# A nanobody against a RelE/ParE family toxin from Haloferacales

The target, a type II toxin-antitoxin system toxin or possibly one domain of it, had this sequence: MSVARLKETLESLSKTVFEKQFRLDYQDLEDKVQEAVAEAIEELATEYLTEPWNHPQVKYIPDQGEIWRLKIGNQGKDIDHRIFFDINDEGLVFLTVEHRDHAYQS

The starting nanobody had this sequence: QVQLQESGGGLVQPGGSLRLSCAASGTDLDLFFMGWYRQAPGKERELVASIIGGSHTSYAESVEGRFTISRDNVKNTLYLQMNSLKPEDTAMYYCRDFNGNSWGQGTQVTVSS

Predicted structure:
Amino acid sequence: MSVARLKETLESLSKTVFEKQFRLDYQDLEDKVQEAVAEAIEELATEYLTEPWNHPQVKYIPDQGEIWRLKIGNQGKDIDHRIFFDINDEGLVFLTVEHRDHAYQS
Amino acid sequence: QVQLQESGGGLVQPGGSLRLSCAASGTDLDLFFMGWYRQAPGKERELVASIIGGSHTSYAESVEGRFTISRDNVKNTLYLQMNSLKPEDTAMYYCRDFNGNSWGQGTQVTVSS
Repeated sequence: MSVARLKETLESLSKTVFEKQFRLDYQDLEDKVQEAVAEAIEELATEYLTEPWNHPQVKYIPDQGEIWRLKIGNQGKDIDHRIFFDINDEGLVFLTVEHRDHAYQS
Repeated sequence: QVQLQESGGGLVQPGGSLRLSCAASGTDLDLFFMGWYRQAPGKERELVASIIGGSHTSYAESVEGRFTISRDNVKNTLYLQMNSLKPEDTAMYYCRDFNGNSWGQGTQVTVSS
């Protein structure tokens, strides 16, 4: 998918959406992880809203369709989490967050 | 759709205090990520304070230590307590629900001697 086309979509919508599963995932995180995730959410939803692919920890995941990943923390550390999000006709949609070892179980 | 209504603005002397309120209503109300912005004449709207998950708070450097964001989960109301007000805090203050990108109409805060 062309990033120019995605940028046009995000500029036209200027929306973020937090899915129910994402909110439930967030509430189950340890306090220090919640803090790191909250900081990342704010950064993505304010500074990178129309161009999330410019965030250094964001990658597109082609194996799972149009889903994107924001990596939180350091590999092999207590905080080693991933936020998964979509870009669609509802805007920038936060789907799930969990530790790297469990990221594809939900 | 979420509807937001701000109140509590007004005219105040330097060093004074105000408390802004933002009442949220609507269907499918989800207030996971909320914040206060302000816009002074001739400037762009800037994020002043935010709250995520009902407890994680963040502040612009220019207001840290003077402003406090909080939320009443029962009343679905967001607050901004503004202390030690300065003339540069003069602006229209807006409440935002980041989910769905909803904004209130704004409440004016004017700080002058």

The site comprised a target strand from Lys15 to Phe18, the adjoining Leu13 and Ser14, and helical surfaces bearing Phe22, Arg23, Tyr26 and residues from Asp31 to Thr46. The nanobody's CDR1 lay against the aromatic residues, CDR2 faced Ala38, Ile41 and Glu42, and CDR3 ran along the strand. Numbering is sequential along each chain and follows no antibody scheme.

All structures and effects on binding described here came from prediction, not laboratory measurement.

## 1. F32L/F98W/G100R

In our computational screen, F32L/F98W/G100R was predicted to weaken binding greatly. Binder Phe32 had packed against target Phe18, Phe22, Arg23, Tyr26 and Ile41, while the backbones of binder Phe98 and Gly100 had hydrogen-bonded to target Thr16. The variant could not be placed reliably, and no single mutation could be blamed.

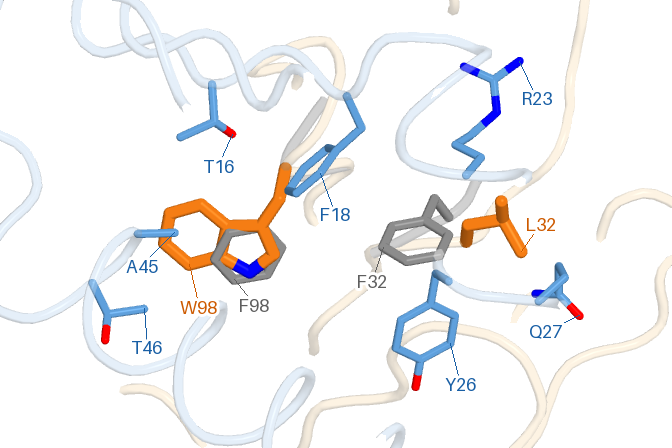
F32L and F98W laid onto the earlier pose near target Thr16, Phe18 and Tyr26, with old side chains gray, new ones orange and target residues blue. Only one of the repeated predictions is pictured each time, with dashes for its possible hydrogen bonds; the text follows the consensus of the predictions, so the two can differ.

## 2. S50K

Versus the running best, S50K was predicted to bind worse. Binder Ser50 in CDR2 had hydrogen-bonded to target Glu42. Lysine offered a complementary charge, but no dependable pose emerged, suggesting that a short hydroxyl suited the space better.

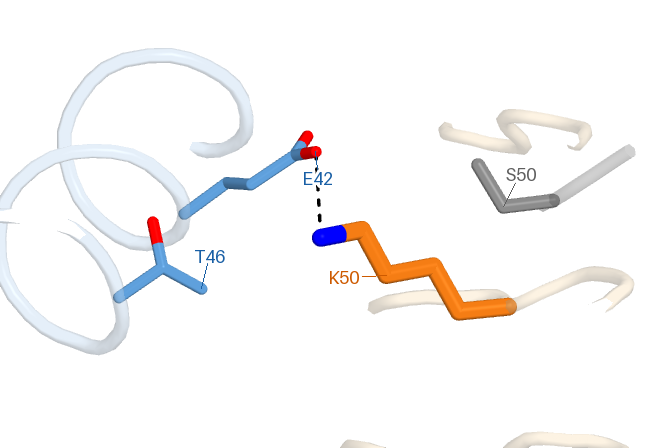
S50K beside target Glu42 and Thr46.

## 3. S50Q

For S50Q, the predicted consequence for complex formation was a large loss. Glutamine could in principle replace serine's hydrogen bond to target Glu42, yet its placement was uncertain. Like lysine, it may have been too long.

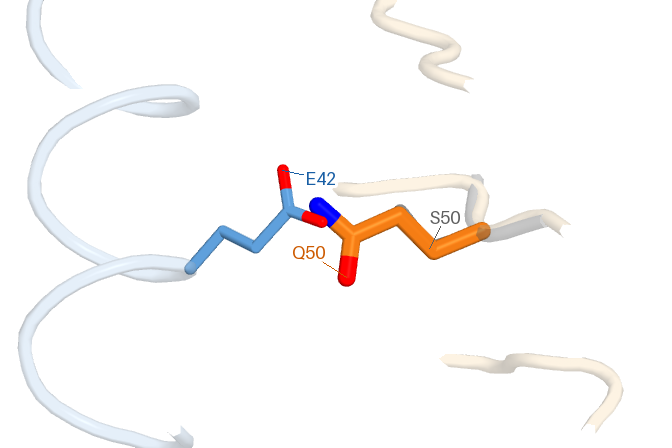
S50Q laid onto the earlier pose beside target Glu42.

## 4. N99G

The N99G variant was predicted to bind better and became the running best. Binder Asn99 in CDR3 had packed against target Phe18 and hydrogen-bonded to its backbone, whereas glycine only grazed target Lys15, Thr16 and Val17. The contacts did not explain the gain, though glycine's flexibility may have eased the loop's fit along the strand.

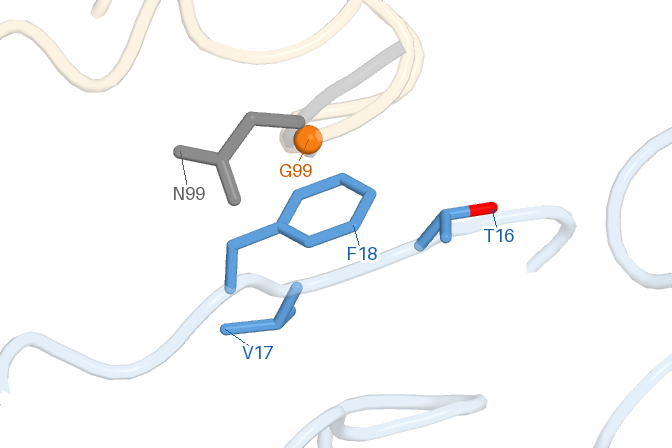
N99G beside target Thr16, Val17 and Phe18.

## 5. I52L

The modelled effect of I52L was a severe impairment. Binder Ile52 in CDR2 had packed against target Ala38, Ile41 and Glu42. Leucine kept the first two but exchanged Glu42 for Tyr26. Moving the side-chain branch may have fitted poorly among these particular neighbours, although the shift hardly accounted for so large a loss.

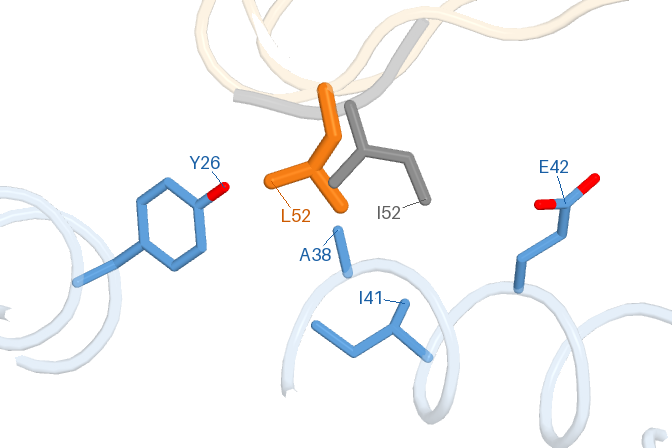
I52L among target Tyr26, Ala38, Ile41 and Glu42.

## 6. S58G

The screen predicted much weaker binding for S58G. Binder Ser58, hydrogen-bonded to target Glu42 at the start, only brushed it in the running best. Glycine left the binding mode unresolved, perhaps by removing a polar partner for the carboxylate or by loosening CDR2.

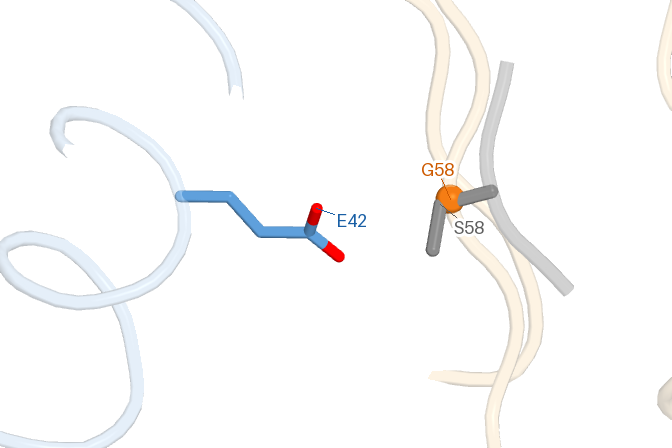
S58G beside target Glu42.

## 7. F33L/G99N/G100H

Against the running best, F33L/G99N/G100H was expected to bind far worse. Binder Phe33 had packed against target Phe18, Ile41, Glu42 and Ala45, and both glycines had lightly touched the strand. No reliable complex was obtained. The smaller CDR1 side chain, the bulkier CDR3, or both could have been responsible.

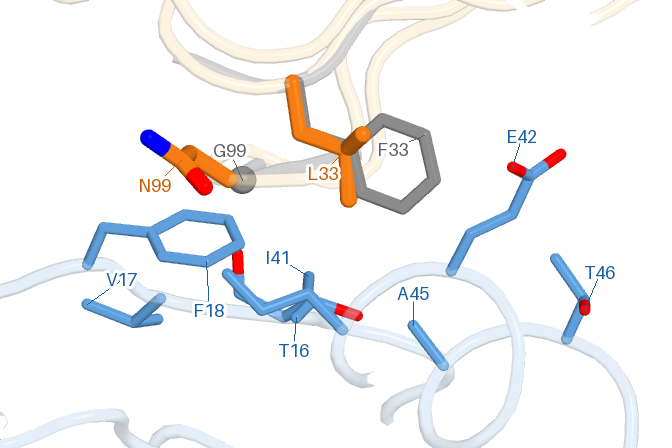
F33L and G99N laid onto the earlier pose near target Thr16, Phe18, Ile41 and Glu42.

## 8. F32L/S50I/F98W

For F32L/S50I/F98W, the computed result was a loss in binding. The pose shifted, and binder Leu32 lay against target Tyr26 and Gln27, away from Phe18, Phe22 and Arg23. Binder Ile50 packed against target Glu42 but could not hydrogen-bond to it, and binder Trp98 rested on target Leu13 and Phe18 in place of the backbone bond to Thr16.

Binder Phe33 moved from target Ile41 and Glu42 to Phe22, Arg23 and Tyr26, and binder Ile52 also lost Ile41. The new packing apparently did not repay what was given up.

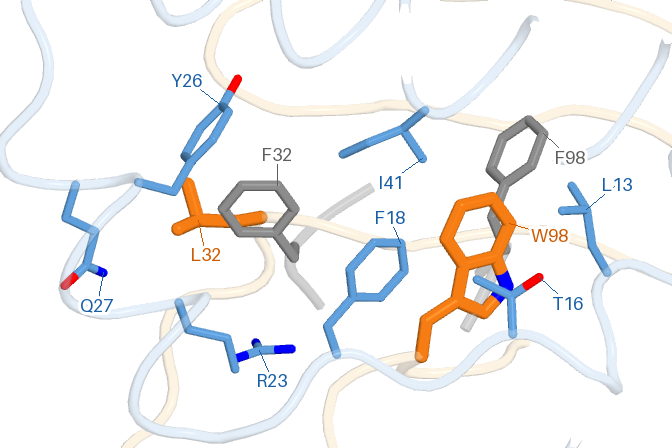
F32L and F98W near target Leu13, Thr16, Phe18, Tyr26 and Gln27.

## 9. F98A

The F98A variant was dropped, with far weaker predicted binding and no settled pose. Binder Phe98 had met target Thr16 through a backbone hydrogen bond, which alanine could also form. The ring may therefore have mattered indirectly, by holding CDR3 in shape.

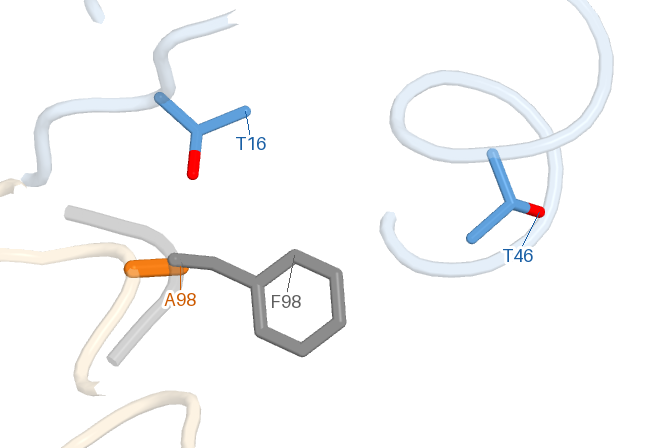
F98A near target Thr16 and Thr46.

## 10. F32L

On its own, F32L was modelled as a major impairment. Binder Phe32 had nestled among target Phe18, Phe22, Arg23 and Tyr26, and with leucine the model found no convincing arrangement. Hydrophobicity alone seemed insufficient where a broad, flat ring could engage the aromatic cluster.

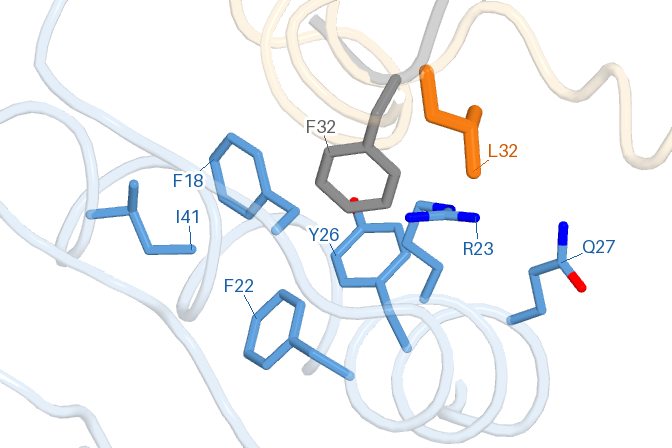
F32L among target Phe18, Phe22, Arg23 and Tyr26.

## 11. L29E/G54P/G99E

In the screen, L29E/G54P/G99E was predicted to weaken binding sharply. Binder Leu29 and Gly54 had made no persistent target contact, and Gly99 had skimmed the strand. The variant's position was indeterminate. New charges or a proline could have disturbed the loops, but their effects were not separable.

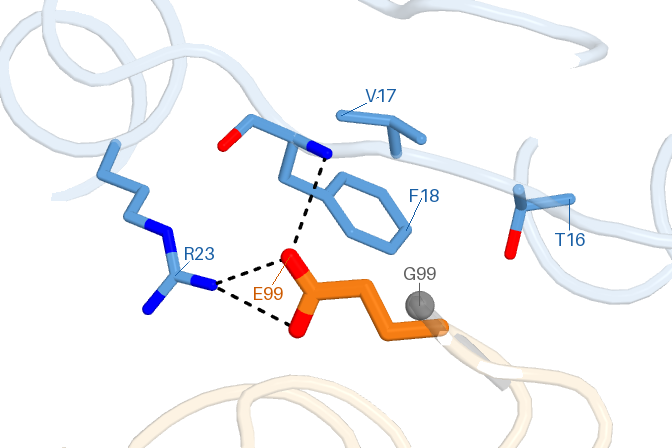
G99E near target Thr16, Val17, Phe18 and Arg23.

## 12. G100S

Versus the running best, G100S was predicted to bind better, and it was carried forward with N99G. Like the glycine, binder Ser100 made only glancing contact with target Lys15. Its neighbour Asn101, however, gained a hydrogen bond to the backbone of target Leu13, suggesting that serine helped by adjusting the loop.

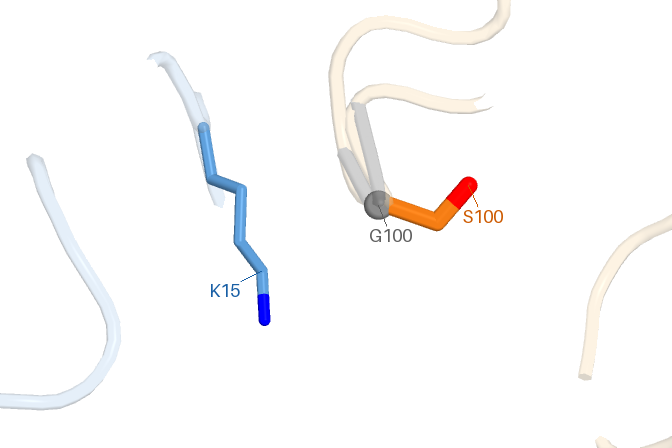
G100S beside target Lys15.

## 13. N101T

N101T brought a large predicted loss in complex formation. Besides bonding to the backbone of target Leu13, binder Asn101 had packed against target Ser14 and Lys15. Threonine gave no trustworthy pose. Shorter and branched near the backbone, it probably could not reproduce the amide's reach.

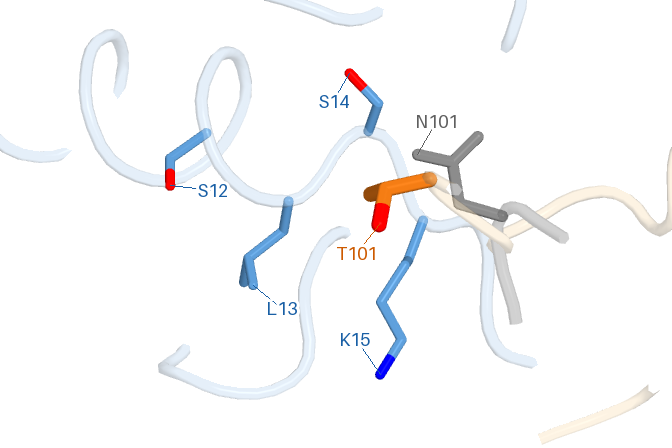
N101T laid onto the earlier pose beside target Leu13, Ser14 and Lys15.

## 14. D30N/F32I/S55P

The D30N/F32I/S55P variant was predicted to bind far worse and was discarded. It removed the charge behind binder Asp30's salt bridge to target Arg23, took the ring from the aromatic cluster, and replaced binder Ser55, which had no steady contact. The complex was poorly defined, so the salt bridge's own worth remained unknown.

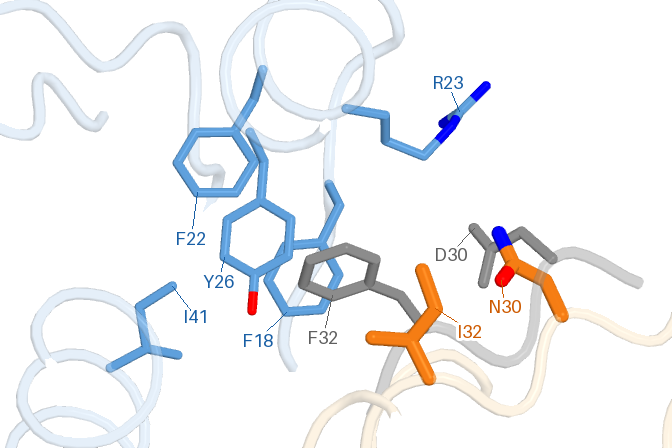
D30N and F32I near target Phe18, Phe22, Arg23 and Tyr26.

## 15. F33P

The expected effect of F33P was a severe impairment. Binder Phe33 had spanned target Phe18, Ile41 and Glu42, linking strand and helix. Proline, which yielded no credible pose, would both shrink that packing surface and constrain the CDR1 backbone.

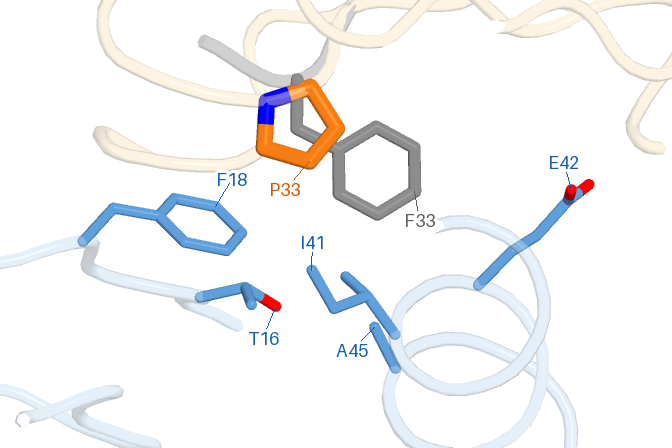
F33P laid onto the earlier pose near target Phe18, Ile41 and Glu42.

## 16. G53D

Our screen predicted that G53D would leave binding about unchanged, and it was not retained. Binder Gly53 in CDR2 had just reached target Tyr26, whereas aspartate packed against it and hydrogen-bonded to target Gln27. The cost of stripping water from a carboxylate may have offset these contacts.

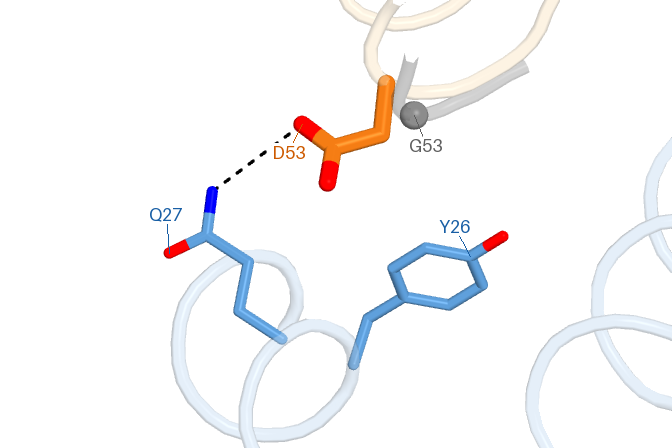
G53D beside target Tyr26 and Gln27.

## 17. G99Y

Compared with the running best, G99Y was predicted to bind far worse. By this stage binder Gly99 formed a hydrogen bond with target Thr16, backbone to backbone. Tyrosine left the pose in doubt. Together with the gain on removing asparagine, this suggested that close approach to the strand favored having no side chain here.

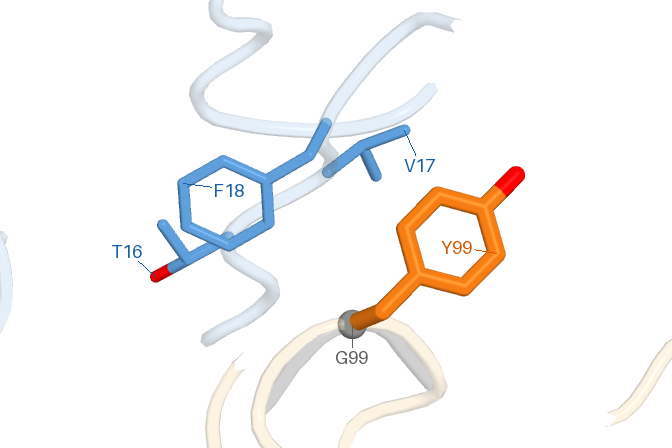
G99Y laid onto the earlier pose beside target Thr16, Val17 and Phe18.

## 18. I52L/H56Q/S58R

For I52L/H56Q/S58R, the predicted consequence was a gain in binding, making it the running best. Binder Leu52 kept target Ala38, traded Ile41 and Glu42 for Phe18 and Tyr26, and hydrogen-bonded to Tyr26 through its backbone. Where binder His56 had rested on target Ala38 and Glu39, Gln56 packed along Gln34, Glu35 and Ala38 and hydrogen-bonded to Gln34. Binder Arg58 replaced serine's hydrogen bond to target Glu42 with a salt bridge and lay across Ala38, Glu39 and Glu42.

Elsewhere, binder Phe33 gained packing against target Thr16, as did framework Leu47 against target Glu42, while binder Asp30 lost its packing against target Arg23. Arginine's charge plausibly suited the acidic helix, but no mutation could be credited individually. Since I52L alone had been strongly unfavorable in an earlier background, its effect appeared to depend on context.

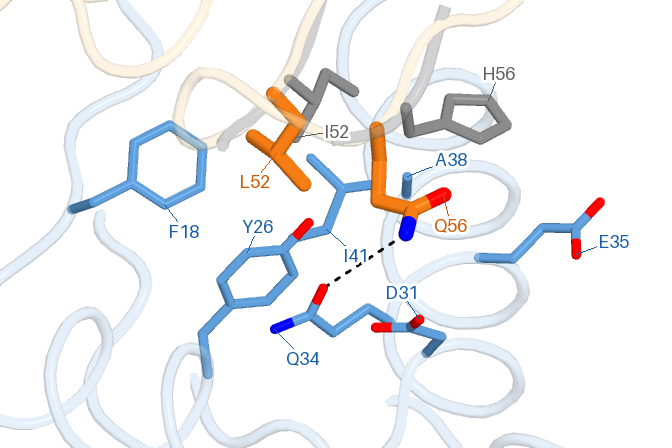
H56Q and I52L near target Phe18, Tyr26, Gln34, Glu35 and Ala38.

## 19. F32K/Q56R/F98S

The F32K/Q56R/F98S variant was set aside, with much poorer predicted binding and no well-determined pose. It put a charge in place of binder Phe32 at the aromatic cluster, replaced the glutamine bonded to target Gln34, and removed the ring of binder Phe98. Both phenylalanines had already proved sensitive to single mutations, so Arg56 could not be judged.

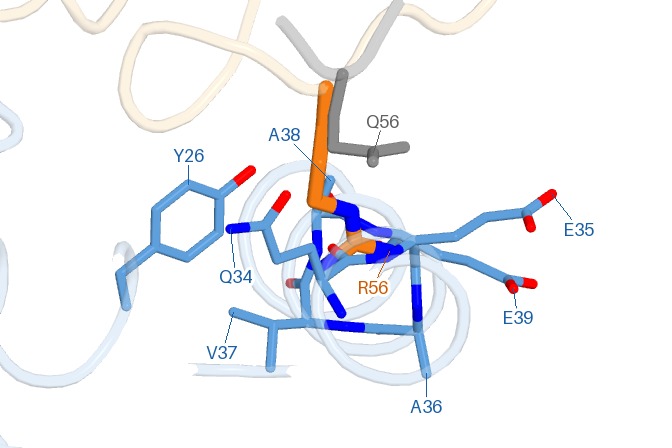
Q56R laid onto the earlier pose near target Gln34, Glu35, Ala38 and Glu39.

## The final design and the target's preferences

The best design overall, I52L/H56Q/S58R/N99G/G100S, had a confidently modelled interface and was predicted to bind far better than the starting nanobody.

Its sequence was: QVQLQESGGGLVQPGGSLRLSCAASGTDLDLFFMGWYRQAPGKERELVASILGGSQTRYAESVEGRFTISRDNVKNTLYLQMNSLKPEDTAMYYCRDFGSNSWGQGTQVTVSS

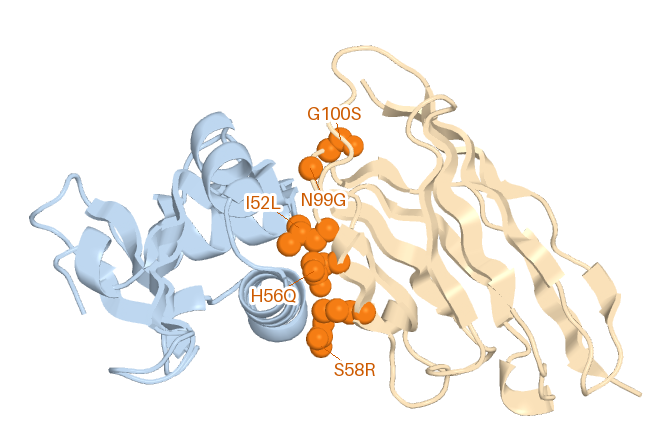
The final complex, with the target pale blue, the binder pale orange and side chains differing from the start as orange spheres.

The predictions favored aromatic rings in CDR1: binder Phe32 against target Phe18, Phe22, Arg23 and Tyr26, and binder Phe33 across target Thr16, Phe18, Ile41 and Glu42. Binder Asp30 kept its salt bridge to target Arg23, though it was never tested alone.

Along the acidic helix, they favored a small hydroxyl at binder position 50 for target Glu42. They also favored, as a set, hydrophobic Leu52, an amide at position 56 for target Gln34, and positively charged Arg58 for Glu42.

At the strand, the preferred contacts were largely to the target's backbone. Binder Phe98 and Gly99 paired with target Thr16, Arg96 bonded to target Ser14, and Asn101 to target Leu13, with serine preferred to glycine at binder position 100.

The predictions argued against losing the rings at binder positions 32, 33 and 98, enlarging position 50 or 99, shortening Asn101, placing glycine at 58, or introducing Leu52 by itself. Added contacts did not in themselves improve predicted binding, and fit to the existing pose seemed to matter more.